# Shaping a nanobody against an Oscillibacter NifU family protein

The target is a NifU family protein from Oscillibacter, or possibly one domain of it: MEKRVKDLIAEINSFTSEGGFSVKFIALTAENVVKLRLEGPEVAAAQATMKSVIEQMAKTYMPEISGLEFV

The starting binder is a nanobody of 123 residues: QVQLVESGGGLVQAGGSLRLSCAASGATDGIILYTWFRQAPGKEREFVAAVVVGDGVTTYLPSVKGRFTISRDNAKNTVYLQMSSLKPEDTAVYYCGGLELLPSGRRHISYYWGQGTQVTVSS

Folding the sequences together gives this model.
Amino acid sequence: MEKRVKDLIAEINSFTSEGGFSVKFIALTAENVVKLRLEGPEVAAAQATMKSVIEQMAKTYMPEISGLEFV
Amino acid sequence: QVQLVESGGGLVQAGGSLRLSCAASGATDGIILYTWFRQAPGKEREFVAAVVVGDGVTTYLPSVKGRFTISRDNAKNTVYLQMSSLKPEDTAVYYCGGLELLPSGRRHISYYWGQGTQVTVSS
Repeated sequence: MEKRVKDLIAEINSFTSEGGFSVKFIALTAENVVKLRLEGPEVAAAQATMKSVIEQMAKTYMPEISGLEFV
Repeated sequence: QVQLVESGGGLVQAGGSLRLSCAASGATDGIILYTWFRQAPGKEREFVAAVVVGDGVTTYLPSVKGRFTISRDNAKNTVYLQMSSLKPEDTAVYYCGGLELLPSGRRHISYYWGQGTQVTVSS
């Protein structure tokens, strides 16, 4: 589970680096909630769209993920 | 495979308006995010705006919020950036981007960039 989440995040980072952003894996809880940190310039402005994108990816590829939180 | 082609750039005076277009062609059904970035000479590429397909969530660079609007015409597979109240500091090459979710395989996403369109704002 955790390895698959980290692999998905690595794919996302190949894209986000073009905008100067990175997504850091923080934790996977016992309830299968993934905690992430978005880093980069103007990060607050991008967080809503990036959360929506990652939620769509998780629903598609890892439906066992129960939630997504940016910390 | 997806191709993105930007158009609508040009020379405009400060305070003016332009509308950029990004025509998406190919197998576009898997695209979940369209973006605009810009790059001025000697500077790093800068995020400008994004729109999520489906829920329509948008994000803007704070310095362009209220002046620029990203939108989509799904029937034409075209993304727009309406720019108004243009300033000389908006001068840059503007790039359209797209993020695709792949249906299966070892890779889950693919991303595409256009060739860019020049916007020049004179004072």

The site is mostly helical. Target F15, V53, M57 and Y61 offer hydrophobic surface, while E11, E18, T49 and S52 offer polar partners. The nanobody's CDR1 loop meets target F15 and V53, CDR2 covers the stretch from target A45 to S52, and CDR3 reaches target E11, F15, M57 and Y61. The framework also touches target E18.

Residues are numbered sequentially along each chain, not by an antibody scheme. All structures and binding effects here are computed predictions, not laboratory measurements.

## 1. L101M

What happens when a branched leucine in CDR3 becomes a flexible methionine? L101M ranks about the same as the starting design and is not kept. Methionine preserves leucine's packing against target M57 and Y61 and also reaches T60, while binder I32 loses touch with target V53. The extra reach brings no clear benefit.

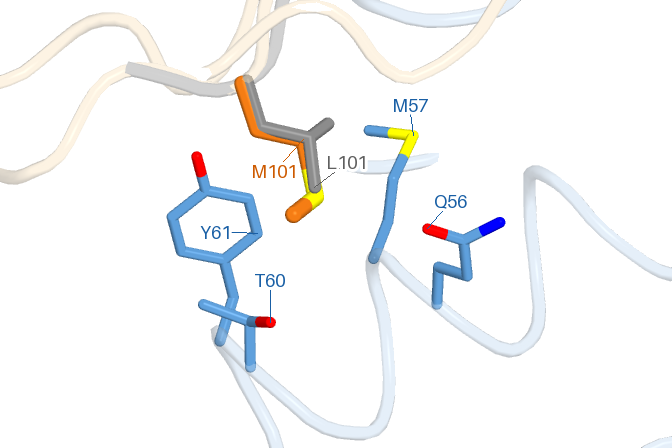
L101M is shown with the old side chain in gray, the new one in orange, and target Q56, M57, T60 and Y61 in blue. Only one of the repeated predictions is pictured each time, with dashes for its possible hydrogen bonds; only those that persist from model to model count as bonds in the text.

## 2. L101K

How does a positive charge fare at the same position? L101K is predicted to bind far more weakly and is dropped. No reliable pose emerges, so its contacts cannot be read. Lysine's charge may be unwelcome where leucine lies against target M57 and Y61.

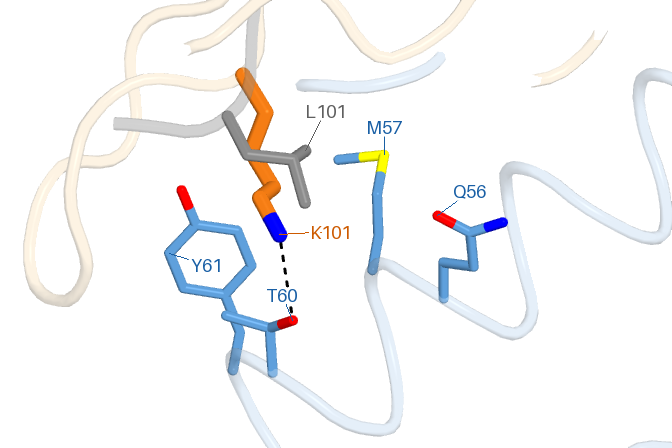
The site of L101K is shown with target Q56, M57, T60 and Y61.

## 3. H108Y

Does a larger aromatic ring in CDR3 make a difference? H108Y leaves predicted binding essentially unchanged, so the starting design stays. Tyrosine retains the packing against target L8, E11 and Y61 and the backbone hydrogen bonds to the latter two. It adds target D7 but gives up histidine's side-chain hydrogen bond to E11, perhaps an even trade.

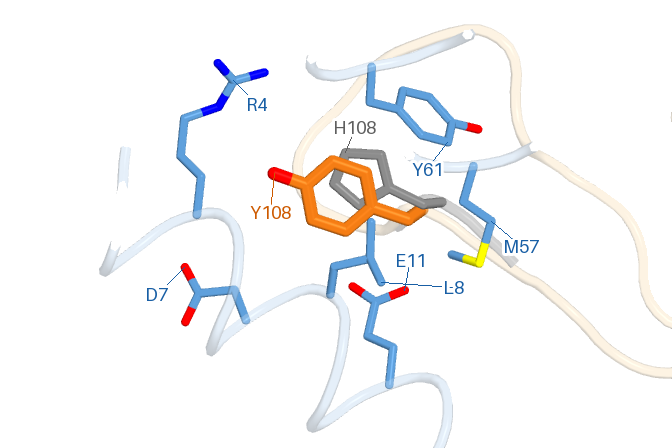
H108Y is shown among target R4, D7, L8, E11, M57 and Y61.

## 4. I109V

What if the next CDR3 residue is trimmed by one carbon? I109V ranks level with the start and is not adopted. Valine keeps the backbone hydrogen bond to target E11 and the contact with M57. Its packing against target E11 goes, as does that of binder H108 against target L8, apparently at little cost.

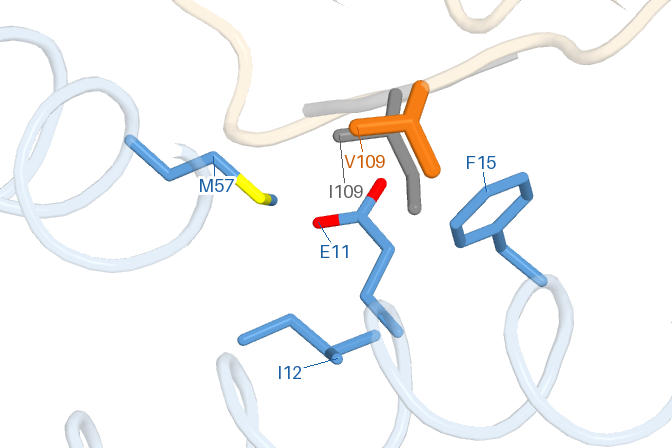
I109V is shown beside target E11, I12, F15 and M57.

## 5. L101Q

How does a polar but uncharged side chain do at binder position 101? The predicted effect of L101Q is neutral, and leucine stays. Glutamine still rests against target M57 and Y61 and adds a hydrogen bond to T60, while binder I32 shifts from target V53 and Q56 to M57. The position seems not to require a purely hydrophobic residue.

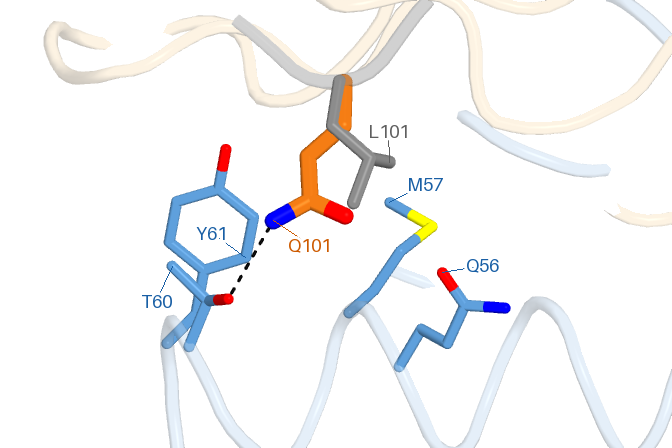
L101Q is shown with target Q56, M57, T60 and Y61.

## 6. L33Y

What follows when a CDR1 leucine becomes aromatic? L33Y is predicted to bind more tightly and becomes the best design so far. Leucine touches target F15 and V53, whereas tyrosine holds both and extends to T49 and M50. The broad ring probably fills this largely hydrophobic patch more completely.

Other contacts shift too. Binder R45 gains a hydrogen bond to the backbone of target E18, and binder F47 meets target A45, while the losses include binder L101 against target Y61.

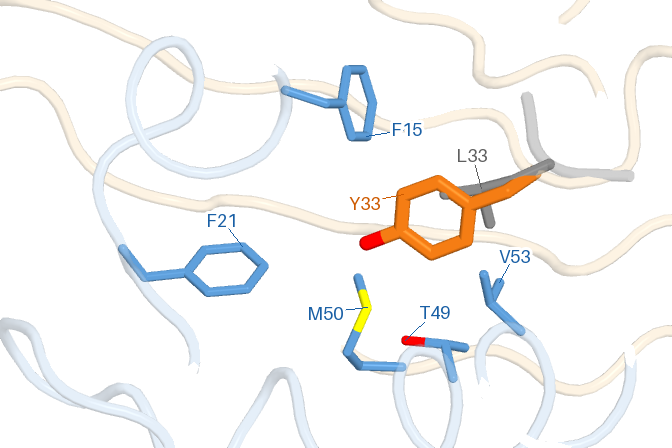
L33Y is shown among target F15, F21, T49, M50 and V53.

## 7. T59N

With Y33 in place, what does an amide do in place of a CDR2 threonine? T59N ranks worse and is set aside. Threonine hydrogen bonds to target T49 and the backbone of A45. Asparagine keeps these bonds and adds others to the backbone of target Q47, A48 and T49, so the contacts do not explain the decline. Burying an amide may cost more in lost hydration than its new bonds repay.

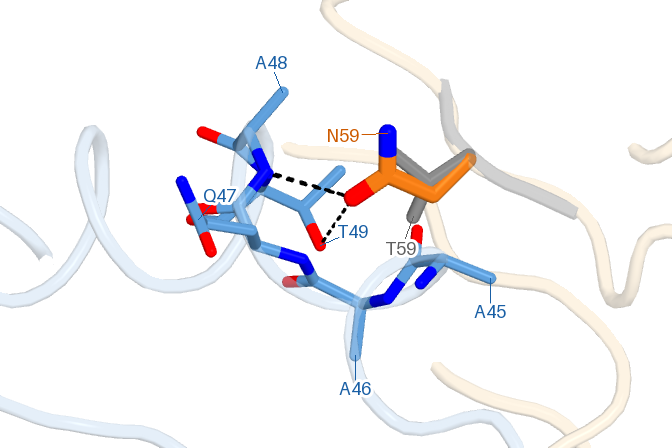
T59N is shown along target A45, A46, Q47, A48 and T49.

## 8. H108Y

How does H108Y behave in the design carrying L33Y? Here it is predicted to improve binding, making L33Y/H108Y the best design so far. Tyrosine again trades the side-chain hydrogen bond to target E11 for contact with D7, but now also reaches M62. Binder T35 meets target F15 and binder L101 regains target Y61, although binder Y111 loses a hydrogen bond to the backbone of target S14.

The contrast with step 3 suggests that Y33 seats the nanobody in a way that suits the larger ring. A mutation's value can depend on the rest of the design.

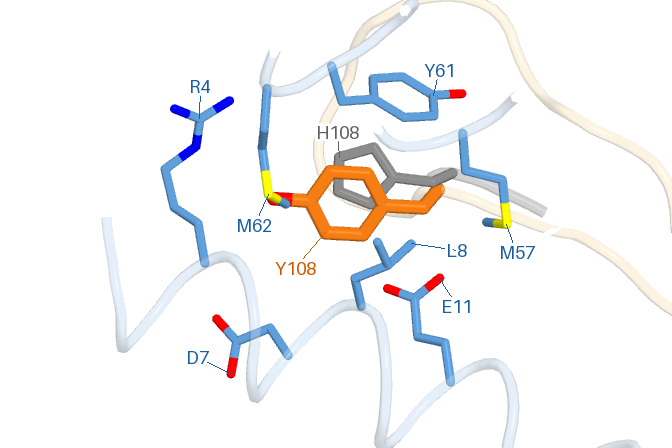
H108Y is shown with target R4, D7, L8, E11, M57, Y61 and M62.

## 9. Y111R

What comes of exchanging a CDR3 tyrosine for arginine? Y111R ranks far worse and is discarded. Tyrosine lies against target S14 and F15. Arginine keeps F15 and forms a salt bridge with target E18 but leaves S14, and binder Y33, T35 and F37 each lose some packing. The charge pair seems a poor substitute for the ring's fit.

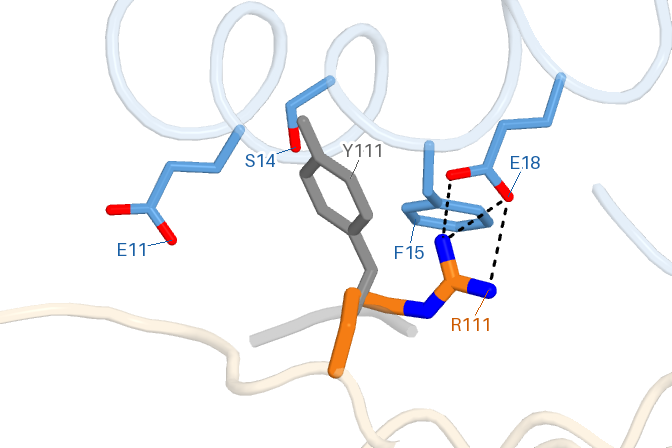
Y111R is shown beside target E11, S14, F15 and E18.

## 10. I109L

Does it matter where the side chain at binder position 109 branches? I109L is predicted to impair binding severely, so isoleucine stays. Both isomers touch target E11, I12 and M57 and make the backbone hydrogen bond to E11. Binder Y108 loses target M62 and binder P62 loses target A45, which hardly explains so large an effect. Since valine is tolerated in step 4, branching next to the backbone may matter.

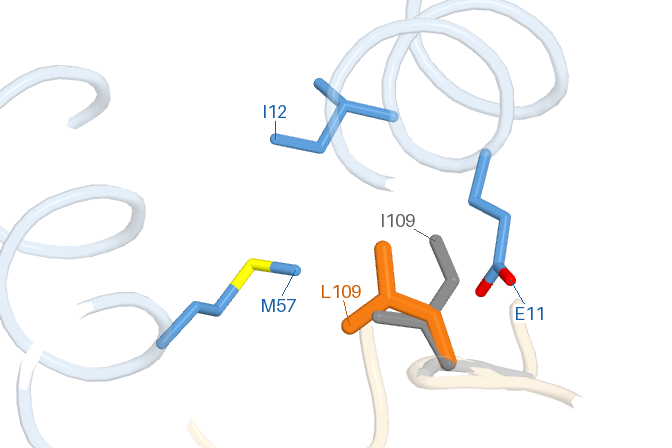
I109L is shown with target E11, I12 and M57.

## 11. Y111H

How does a smaller, more polar ring compare at binder position 111? The predicted effect of Y111H is strongly negative, and it is not kept. Histidine still touches target S14 and F15 and even hydrogen bonds to S14. Elsewhere, binder T35, F47 and P62 lose target F15, F21 and E42 respectively, while binder I32 and L99 gain target V53. The smaller ring may let the nanobody settle less favorably.

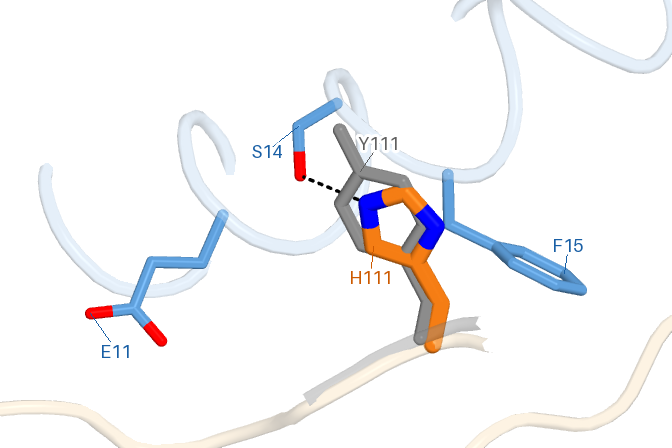
Y111H is shown next to target E11, S14 and F15.

## 12. Y108Q

What happens if binder position 108 takes a flexible amide? Y108Q is predicted to bind more weakly, so tyrosine remains. The backbone hydrogen bonds to target E11 and Y61 survive, but packing that spanned target D7, L8, E11, Y61 and M62 shrinks to Y61 alone. This suggests that the ring's broad coverage adds something the backbone bonds cannot supply.

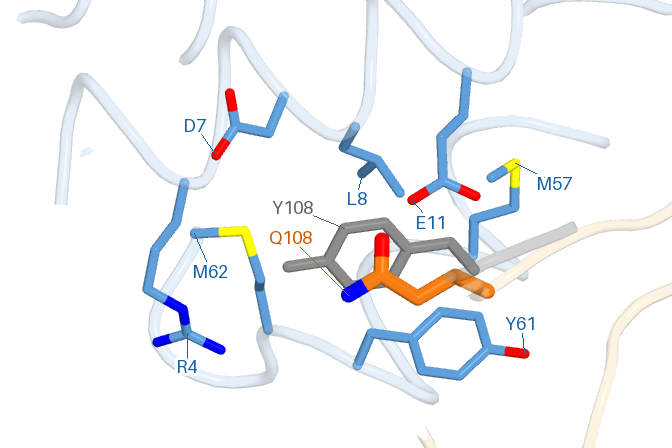
Y108Q is shown among target R4, D7, L8, E11, M57, Y61 and M62.

## 13. Y111M

How does a hydrophobic chain compare with the ring at binder position 111? Y111M ranks far below the best design so far and is dropped. Methionine touches target S14 and F15 as tyrosine does, but binder R45, P62 and Y108 lose packing against target E18, A45 and M62 respectively. A flexible chain may reach the same neighbors without giving the support of a flat, rigid ring.

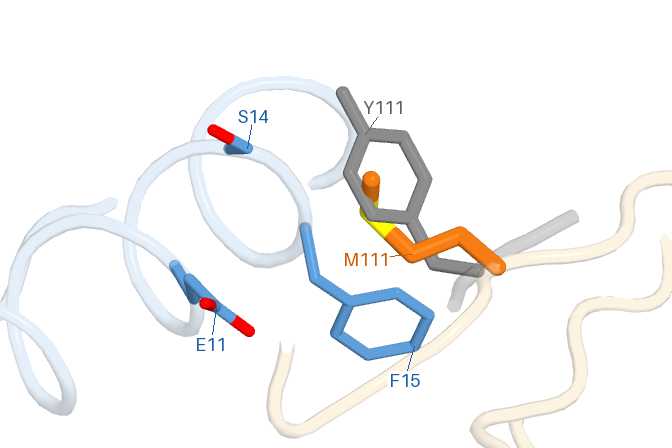
Y111M is shown with target E11, S14 and F15.

## 14. L101E

What does a negative charge do at binder position 101? L101E ranks better, and L33Y/L101E/H108Y becomes the best design so far. Glutamate rests against target M57 and Y61 as leucine does, presumably through its methylene groups. Binder I32 regains target V53, and packing against target E18 passes from binder R45 to Y111.

Glutamate forms no salt bridge, so its own contacts do not explain the gain. With methionine and glutamine neutral and lysine far worse, the sign of the charge may matter, although those mutations are tested in the starting design.

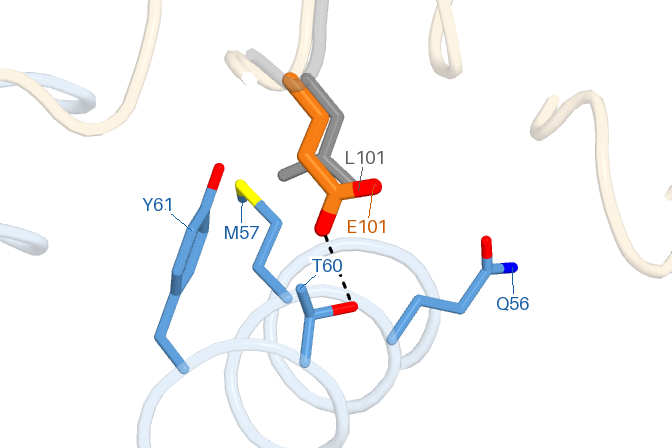
L101E is shown beside target Q56, M57, T60 and Y61.

## 15. I109F

What is the effect of an aromatic ring at binder position 109? I109F is predicted to bind far more weakly and is rejected. Phenylalanine keeps isoleucine's contacts and adds target L8. However, binder L99 loses target M57, and binder Y111 loses both its packing and its hydrogen bond with target E18. Like leucine, phenylalanine lacks a branch next to the backbone, and its bulk may also displace its neighbors.

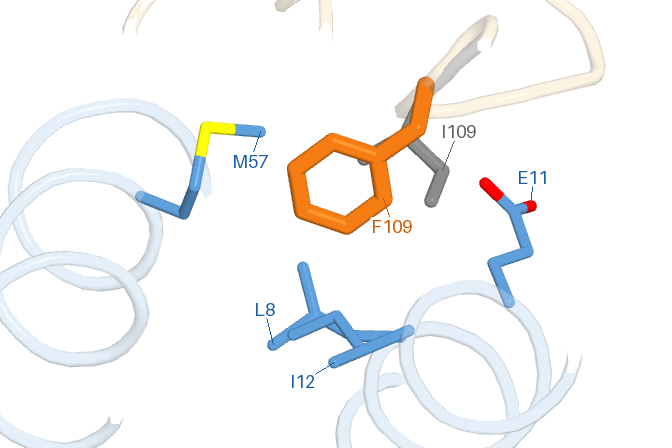
I109F is shown among target L8, E11, I12 and M57.

## 16. Y111V

How does a compact, branched residue fare at binder position 111? Y111V has a large negative predicted effect, so tyrosine stays. In the best design so far, tyrosine spans target S14, F15 and E18 and hydrogen bonds to E18, while valine reaches only F15. Binder W113 also loses its hydrogen bond to target E18, and a salt bridge gained there by binder R45 apparently cannot compensate.

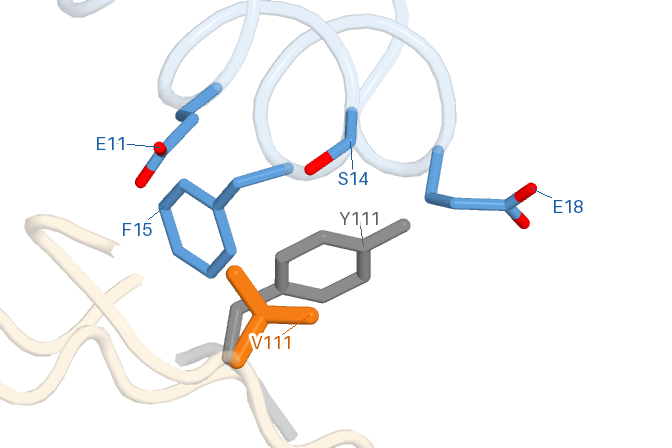
Y111V is shown with target E11, S14, F15 and E18.

## 17. G98K

What if a CDR3 glycine acquires a long, charged side chain? G98K is predicted to impair binding greatly and is not carried forward. Glycine only grazes target F15, and the variant cannot be placed on the target with confidence. Lysine might crowd the interface, bury a charge or distort the loop, but no contacts are available to decide.

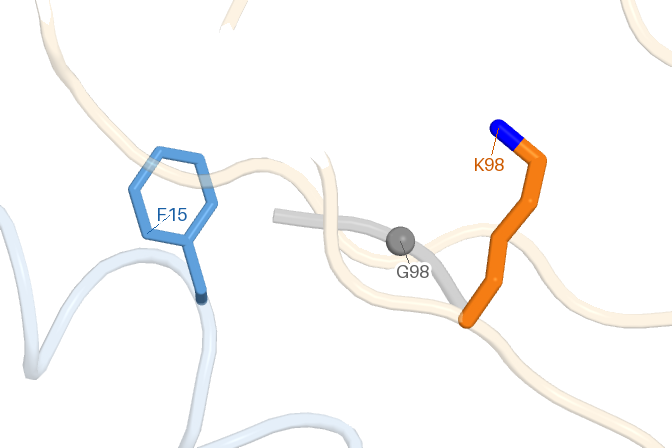
The site of G98K is shown with target F15.

## 18. Y111H

How does Y111H behave once L101E is present? It again ranks far worse, and tyrosine is retained. This time there is no dependable pose to compare with tyrosine's contacts at target S14, F15 and E18. Taken together, the substitutions here suggest a need for tyrosine's size and shape.

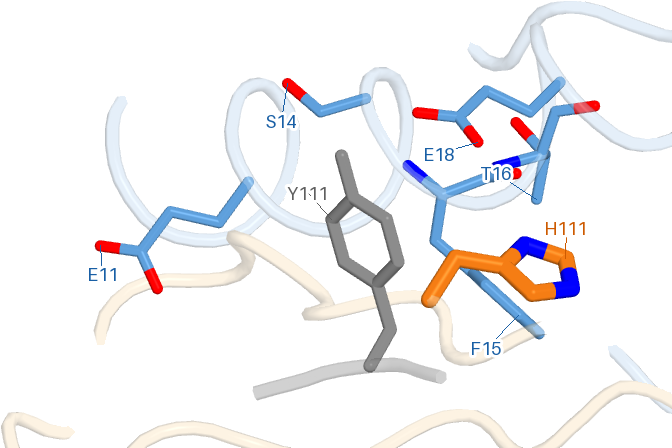
Y111H is laid onto the earlier design's pose, with target E11, S14, F15, T16 and E18.

## The resulting design

The best design overall is L33Y/L101E/H108Y, which ranks far better than the start and has a confidently predicted interface.

Its sequence is: QVQLVESGGGLVQAGGSLRLSCAASGATDGIIYYTWFRQAPGKEREFVAAVVVGDGVTTYLPSVKGRFTISRDNAKNTVYLQMSSLKPEDTAVYYCGGLEELPSGRRYISYYWGQGTQVTVSS

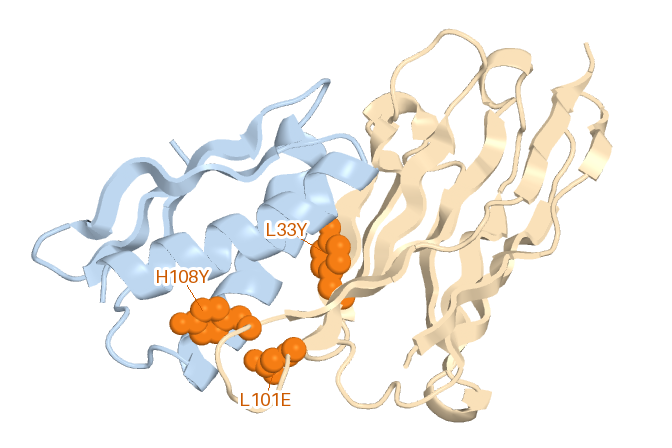
The whole final complex is shown with the target in pale blue, the binder in pale orange, and the side chains of L33Y/L101E/H108Y as orange spheres.

## What this target wants from a binder

The predictions favor broad aromatic side chains against the target's helices. Binder Y33 spans target F15, T49, M50 and V53. With it in place, binder Y108 is preferred at the patch formed by target D7, L8, E11, Y61 and M62. Binder Y111 covers target S14, F15 and E18, where arginine, histidine, methionine and valine all rank far worse.

Binder position 109, facing target E11, I12 and M57, appears to want a compact side chain branched next to the backbone: isoleucine, or valine in the starting design. Position 101 accepts several side chains that can lie against target M57 and Y61, with glutamate favored. In CDR2, threonine is preferred to asparagine at 59. Binder D55 bonds to target S52, and framework F37, F47 and W113 add packing, though no step tests these.

The predictions argue against lysine at binder positions 98 and 101, leucine or phenylalanine at 109, and glutamine at 108. They also discourage giving up a well-fitting side chain merely to gain a hydrogen bond or a salt bridge.